# Nanobody substitutions against a Chloroflexota LAGLIDADG protein

The most distinctive residue of this site is a leucine on a target loop, which the starting nanobody surrounded with aromatic side chains. The target is a homing endonuclease LAGLIDADG domain-containing protein from Chloroflexota, and the sequence used may be just one of its domains. All structures and changes in binding described here were computed, not measured.

Target sequence: MQKVYLRNKPKQVAEYPSLANEKILHFSLQDSLPAGHTLVLNTTFGTLSYLSCENGMPRLVRQEQFTNTEMSVLMPLLEMFPYYCPYEVLYGSFYGDGKISEANTARGRERLEQAEIEGTWDQELRPIRCALSRTRLKIRAFGIDISSILATGYILLVSGQSIREEAMSR

Starting nanobody (VHH): EVQLVESGGGLVQPGGSLTLSCAASGFTVSSYNMAWYRQAPGKKRELVAFIATLGVTAYMDSVKGRFTISRDNAKNSVYLQMNSLRAEDTAVYYCAAFDGDDDFDSWGQGTLVTVSS

A model of the two together, with the target as the first chain:
């Protein structure tokens, strides 16, 4: 099962280099997936694919399409795994076209601090919570859940069981 | 009615151990995320340890390896085992229950832990 450690310092976020029009990312989720399994994300088209590998042959097990908005909350969750993703990182990514950077996070922090002062915190987070809810429903097909952590942020939880078909629950 | 009652706080010397308990009523602890938070004087309340409905746990970095969160479904309770205590662990500790969809939360009243020689 997944073990995660919460940060007690802000995460330093590096800017991602600009590459070709299509960017393919692979996620092993710190070996939370069964051996030979991987997630492959096409960031240009928002397609997440779950692959298994048998005898050197990759096999597509599951695939889902995510909107740009859903990608903007999914990317920071995947990037932060196995750690939780703070509200300011999610906010910065959501309004920064999915771009995770210290600048976007700092802007998100400032906006959420101001929203607290103005009493509009729930209103400011509502679009992000809606995107998280839709993303949650889709990502469950991969044996992954998105869980709120009260007053803190959100975390990816990986079961390792549901996507393997016929695998026993641990 | 939903209630969370913390107990087990007290005065302990550095390097000592303490077990906090959170007894829940009005809901089943296995059906909700459970967590311990703490608030030191002059600081914001912060997450200490988290246990999801599926059993995944998480800890803040400063308590990793020293604290253990656990759930006892038969007693409908959640515990925080605190070992190798340090002065910076001094705080009021709160138990909380919440779902992953932001629809429900509940807080306990807190229990004071003081680590001092």
């Amino acid at each position: 099962m997944q073990k995660v450690y919460l940060r007690n310092k802000p995460k330093q976020v590096a800017e991602y280099p600009s590459l070709a029009n299509e960017k393919i990312l692979h996620f092993s989720l710190q070996d939370s997936l069964p051996a030979g399994h991987t997630l492959v994300l096409n960031t240009t088209f928002g397609t997440l694919s779950y692959l298994s590998c048998e005898n050197g042959m990759p096999r597509l097990v599951r695939q889902e399409q995510f909107t740009n908005t859903e990608m903007s909350v999914l990317m920071p969750l995947l990037e932060m795994f196995p750690y939780y993703c703070p509200y300011e990182v999610l906010y910065g990514s959501f309004y920064g076209d999915g771009k995770i950077s210290e600048a976007n996070t700092a802007r998100g922090r400032e906006r959420l601090e101001q929203a607290e002062i103005e009493g509009t915190w729930d209103q400011e987070l509502r679009p992000i919570r809606c995107a998280l809810s839709r993303t949650r429903l889709k990502i469950r097909a991969f044996g992954i859940d998105i869980s709120s952590i009260l007053a803190t942020g959100y975390i990816l939880l990986v079961s390792g069981q549901s996507i393997r078909e016929e695998a026993m629950s641990r | 009615e939903v209630q969370l009652v913390e107990s087990g706080g007290g005065l302990v010397q550095p390097g000592g151990s303490l077990t906090l308990s959170c007894a829940a009523s009005g809901f089943t602890v296995s059906s909700y995320n459970m967590a311990w938070y703490r608030q030191a004087p002059g600081k914001k309340r912060e997450l200490v340890a988290f246990i999801a409905t599926l059993g995944v746990t998480a800890y803040m970095d400063s308590v990793k390896g020293r604290f253990t969160i656990s759930r006892d479904n038969a007693k409908n309770s959640v515990y925080l085992q605190m070992n190798s205590l340090r002065a910076e662990d001094t705080a009021v500790y709160y138990c909380a229950a919440f779902d992953g969809d932001d629809d429900f939360d509940s807080w306990g009243q807190g229990t004071l832990v003081t680590v001092s020689s």

Numbering runs sequentially along each chain and follows no antibody scheme. The leucine is target Leu150, and binder Tyr37, Phe98, Asp105 and Trp107 packed against it. Binder Leu47 and Phe50 covered the neighbouring Ile149, while CDR3 made polar contacts with target Arg136, Ser148 and Tyr154. Each mutant was built on the best design so far and compared with it.

## 1. A58S + D99L

Binder Ala58 in CDR2 rested against target Val4 and Leu6, while Asp99 in CDR3 only grazed target Ser148. The mutant came out far behind in the prediction and was dropped.

No reliable binding pose emerged. A hydroxyl may have been unwelcome at a hydrophobic contact, or replacing a charge with leucine may have disturbed CDR3, but the two effects could not be separated.

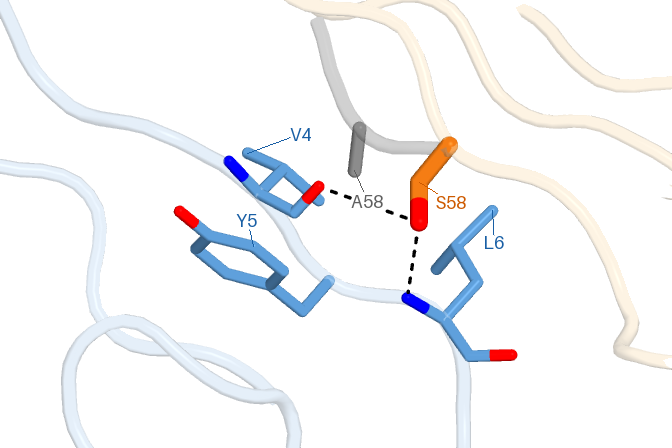
A58S near target Val4, Tyr5 and Leu6, with the old side chain in gray, the new one in orange and target residues in blue. Dashes in these pictures mark polar contacts in a single prediction; only those that persist from model to model count as bonds in the text.

## 2. V56S + Y59S

In the binder's CDR2, Val56 lay against target Gln2 and Leu157, and Tyr59 paired its backbone with that of target Val4 and Leu6. Predicted binding was about the same, so the starting design stayed.

The pose shifted, leaving Ser56 brushing target Gln161 and Ser59 without a lasting partner. This suggests that the backbone pairing with the target's N-terminal segment contributed little.

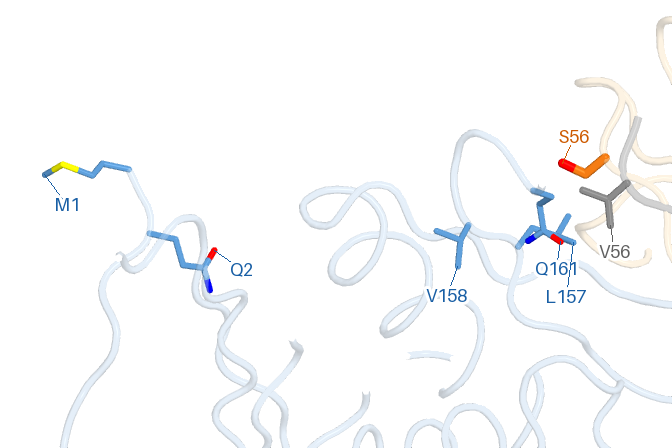
V56S with target Met1, Gln2, Leu157, Val158 and Gln161.

## 3. V56A

This substitution trimmed binder Val56, the CDR2 contact with target Gln2 and Leu157, to a methyl side chain. The modelled interface held roughly level, and the substitution was not kept.

Ala56 made only glancing contact with target Lys3, Val4 and Leu157. With serine and alanine both tolerated, the valine's packing was probably dispensable.

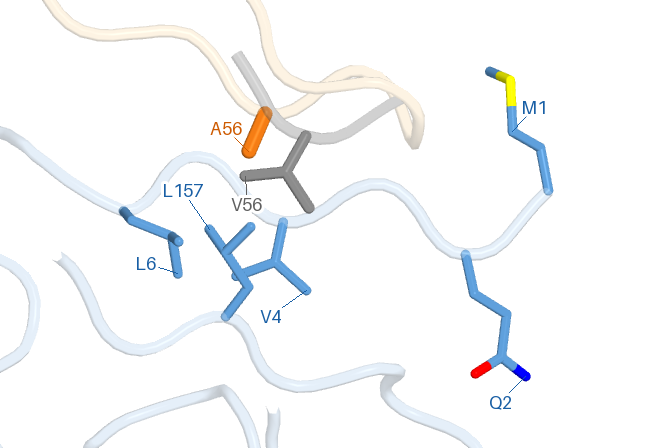
V56A among target Met1, Gln2, Val4, Leu6 and Leu157.

## 4. A58V + F98V

Binder Ala58 touched target Val4 and Leu6, and the ring of Phe98 in CDR3 lay across target Ile149 and Leu150. Together the substitutions were expected to reduce affinity sharply, and neither was carried forward.

The complex could not be modelled with confidence. A short, branched valine may have failed to cover the surface under the ring, although the extra bulk at position 58 could also have contributed.

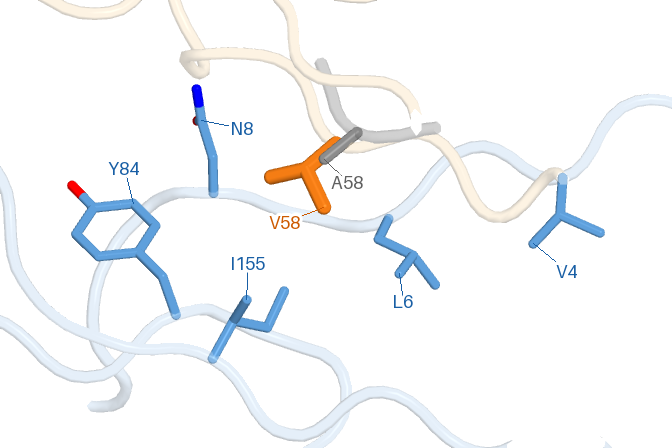
A58V with target Val4, Leu6, Asn8, Tyr84 and Ile155.

## 5. Y59L

Binder Tyr59 in CDR2 held target Val4 and Leu6 through backbone hydrogen bonds. With leucine there, the prediction hardly moved, and the starting design remained the best so far.

Leu59 still bonded to the backbone of target Leu6. Main-chain contacts can survive a change of side chain, which may explain some of the tolerance at this position.

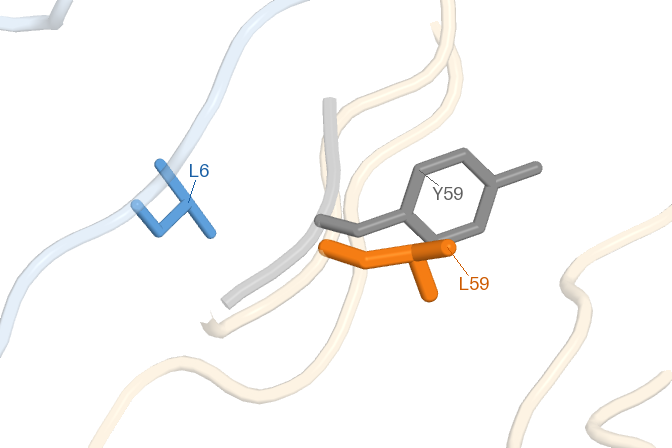
Y59L beside target Leu6.

## 6. F98M

Here binder Phe98, which covered target Ile149 and Leu150, was changed on its own. The modelled interface deteriorated severely, so phenylalanine stayed.

There was no trustworthy pose to inspect, but hydrophobicity alone was evidently not enough at this position. A flexible methionine probably lost the fit of the flat ring without offering another interaction in return.

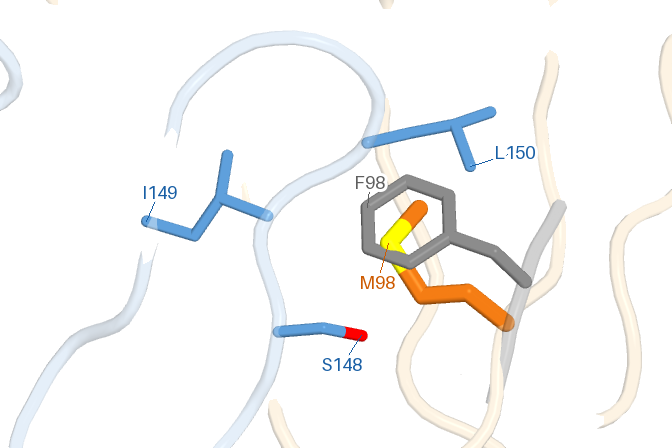
F98M with target Ser148, Ile149 and Leu150.

## 7. L54Q

Binder Leu54 in CDR2 had no consistent contact with the target. The glutamine mutant came out ahead in the prediction and became the best design so far.

Gln54 only skimmed target Met1 and Leu157, so the contacts do not really explain the gain. A polar amide may simply have suited this peripheral position better than leucine did.

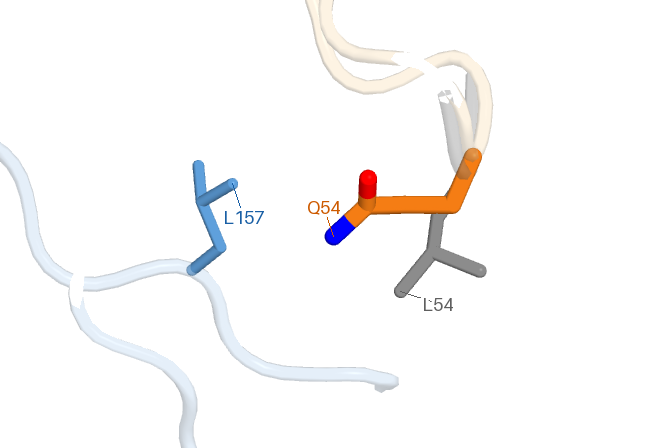
L54Q next to target Leu157.

## 8. G100P

The backbone of binder Gly100 in CDR3 hydrogen-bonded to target Arg136 and to the main chain of target Ser148. A large loss of affinity was predicted for proline, which was rejected.

Pro100 kept the bond to Ser148 but lost the one to Arg136, and binder Asp102 lost both its hydrogen bond and its packing with target Tyr154. Proline restricts backbone angles, so it likely bent the loop away from a shape that glycine allowed.

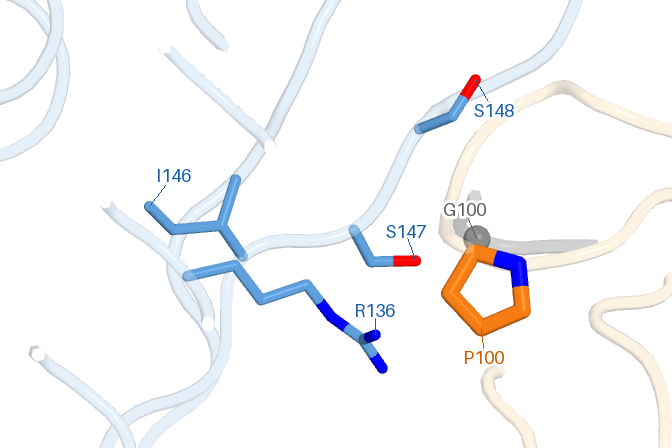
G100P with target Arg136, Ile146, Ser147 and Ser148.

## 9. V56A + F98N

Binder Val56 sat against target Gln2 and Leu157, and Phe98 against target Ile149 and Leu150. This mutant finished about even with the L54Q design in the prediction and did not replace it.

Ala56 lightly touched target Met1, Gln2 and Leu157. Asn98 stayed against Leu150 and hydrogen-bonded to the backbone of target Ser148, and binder Asn33 gained a bond to that backbone too. These polar contacts plausibly made up for the missing ring, as the side chains of methionine and valine could not.

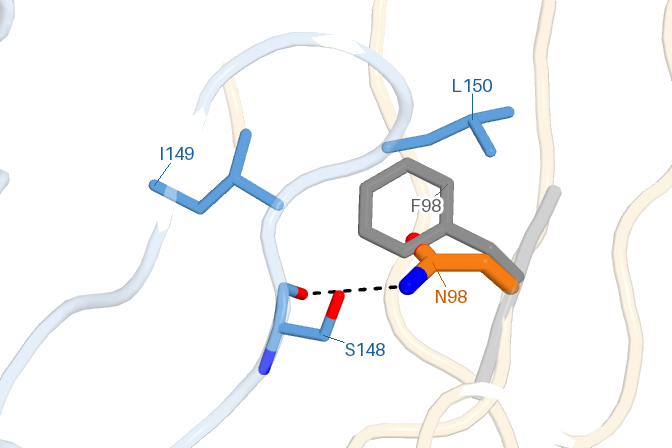
F98N with target Ser148, Ile149 and Leu150.

## 10. G100A + D102L

In CDR3, binder Gly100 bonded through its backbone to target Arg136 and Ser148. Asp102 hydrogen-bonded to target Ser148 and Tyr154 and also leaned on that tyrosine. The pair of substitutions was expected to reduce affinity and was set aside.

Ala100 scarcely reached Ser148, Leu102 found no stable contact, and a salt bridge between binder Lys44 and target Glu116 disappeared. Leucine cannot replace a carboxylate's hydrogen bonds, and alanine may have crowded the loop, so either could have been responsible.

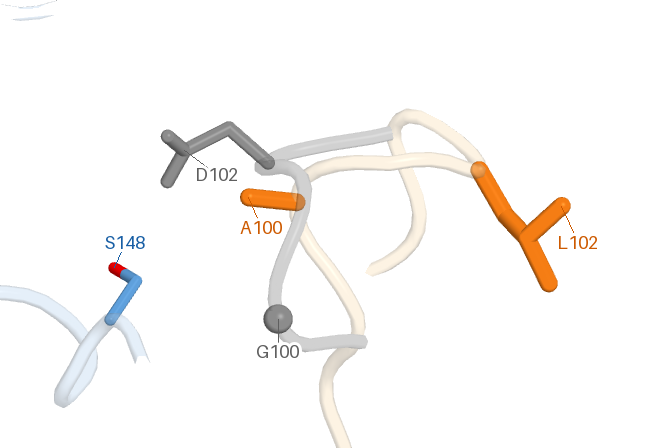
G100A + D102L near target Ser148, with the old binder laid onto the new pose.

## 11. A58I + D105N

In the L54Q design, binder Ala58 only just reached target Val4, while Asp105 in CDR3 rested on target Leu150. The modelled interface improved greatly, and both substitutions joined L54Q in the best design so far.

Ile58 packed against target Tyr83 and Tyr84 on a loop and Ile155 on a strand. Asn105 kept the Leu150 contact, and binder Lys64 came away from target Tyr5. Filling a hydrophobic patch is the most visible explanation, but removing a charge beside Leu150 may also have helped, and neither substitution was tested alone.

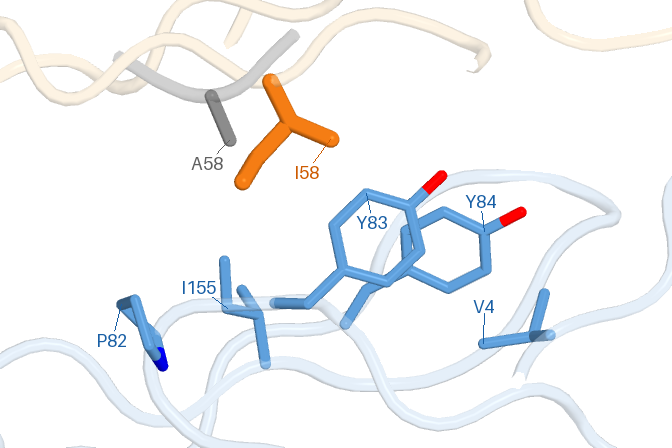
A58I with target Val4, Pro82, Tyr83, Tyr84 and Ile155.

## 12. F98V + G100S

Binder Phe98 spanned target Ile149 and Leu150, and Gly100 tied the CDR3 backbone to target Arg136 and Ser148. The prediction put this mutant far behind, and it was discarded.

It gave no dependable pose, like the earlier mutant containing F98V. Lost packing at position 98 and reduced backbone freedom at position 100 are both plausible causes.

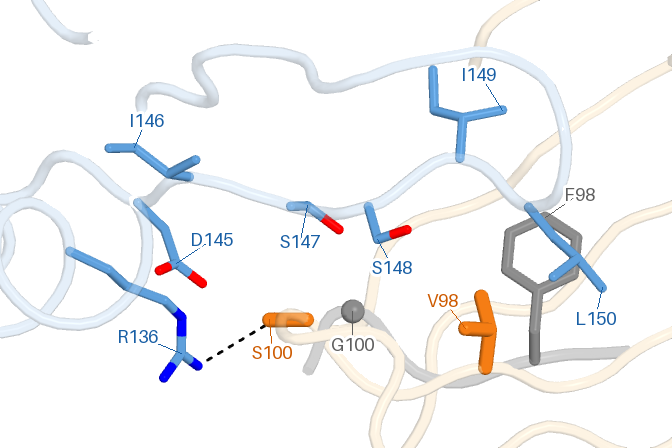
F98V + G100S with target Arg136 and the stretch from Asp145 to Leu150.

## 13. F50I + A52N

In CDR2, binder Phe50 pressed on target Ile149, and Ala52 on target Leu157. Expected affinity fell steeply, leaving the best design so far unchanged.

Ile50 still met Ile149, but Asn52 hardly touched Leu157 and the pose moved. The binder lost the Asn33 hydrogen bond to target Ser147, the Lys44 salt bridge to target Glu116 and the Leu47 packing on Ile149. A branched residue at 50, a larger polar one at 52, or both probably changed how this face was seated.

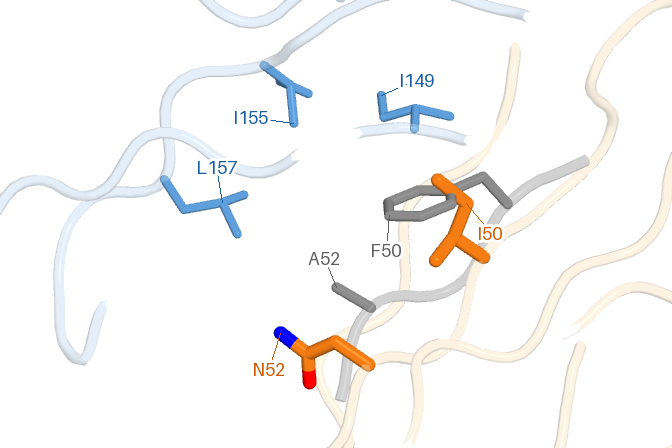
F50I + A52N with target Ile149, Ile155 and Leu157.

## 14. I58Y

Binder Ile58 occupied the patch formed by target Tyr83, Tyr84 and Ile155. With tyrosine the modelled interface deteriorated, so isoleucine was retained.

Tyr58 kept contact with the target tyrosines but not with Ile155, and the binder shifted. Its Lys44 lost the salt bridge to target Glu116, while its Gln54 and Asp102 stopped packing on target Leu157 and Tyr154, respectively. The ring was likely too bulky to fit without displacing other contacts.

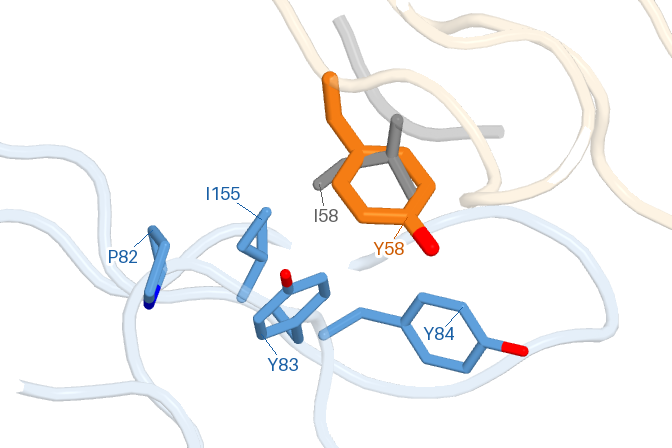
I58Y with target Pro82, Tyr83, Tyr84 and Ile155.

## 15. N33G + D99L

Binder Asn33 in CDR1 hydrogen-bonded to target Ser147, whereas Asp99 in CDR3 had only a marginal contact with target Ser148. This combination fell far behind in the prediction and was not kept.

No convincing pose was found. Glycine removed the amide that could bond to Ser147, but D99L was also present in the first mutant, so Asp99 may have supported the loop's shape despite touching so little.

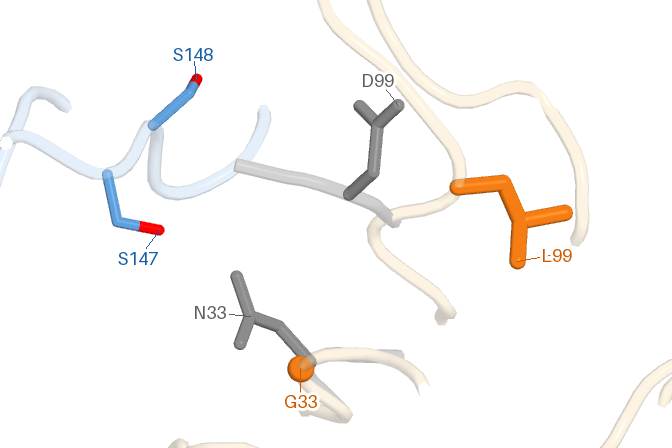
N33G + D99L near target Ser147 and Ser148, with the mutant laid onto the earlier design's pose.

## 16. I58L

Binder Ile58, in contact with target Tyr83, Tyr84 and Ile155, was exchanged for its isomer. Affinity was expected to stay about the same, and isoleucine remained.

Leu58 held on to the tyrosines and touched target Arg7 in place of Ile155. The patch seemed to accept an aliphatic side chain of this size with either branching pattern.

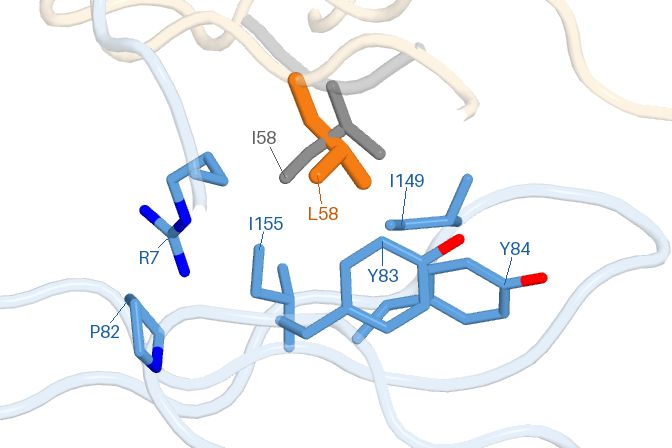
I58L with target Arg7, Pro82, Tyr83, Tyr84, Ile149 and Ile155.

## The overall best design

Mutant 11, carrying L54Q + A58I + D105N, was the best of the series and came out far ahead of the start, with a confidently predicted interface.

Final sequence: EVQLVESGGGLVQPGGSLTLSCAASGFTVSSYNMAWYRQAPGKKRELVAFIATQGVTIYMDSVKGRFTISRDNAKNSVYLQMNSLRAEDTAVYYCAAFDGDDDFNSWGQGTLVTVSS

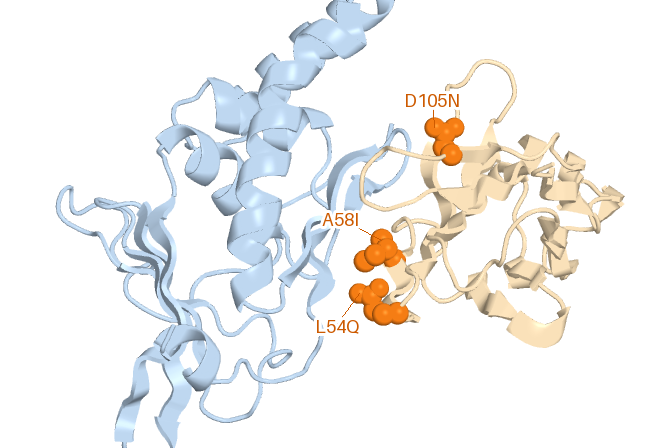
The whole final complex, with the target in pale blue, the binder in pale orange and the side chains that differ from the start as orange spheres.

## What this target wants from a binder

The predictions favored close packing around target Ile149 and Leu150, supplied by binder Tyr37, Leu47, Phe50, Phe98, Asn105 and Trp107. At position 98, the only tolerated alternative to phenylalanine was a hydrogen-bonding asparagine. They also favored isoleucine or leucine at binder position 58, facing target Tyr83 and Tyr84, and glutamine at 54, near target Leu157.

The favored designs had polar contacts around that core. Binder Gly100 bonded to target Arg136 and Ser148, and Asp102 to Ser148 and Tyr154. In the best design, binder Asp101 paired with target Arg136 and Arg140, Asn33 with Ser147, and Lys44 with Glu116. Binder positions 56 and 59 were forgiving.

The predictions argued against methionine at 98, proline at 100 and tyrosine at 58. Valine at 98, other replacements of Gly100 and the substitutions at 33, 50, 52, 99 and 102 also deserve caution, although they were only tested in pairs.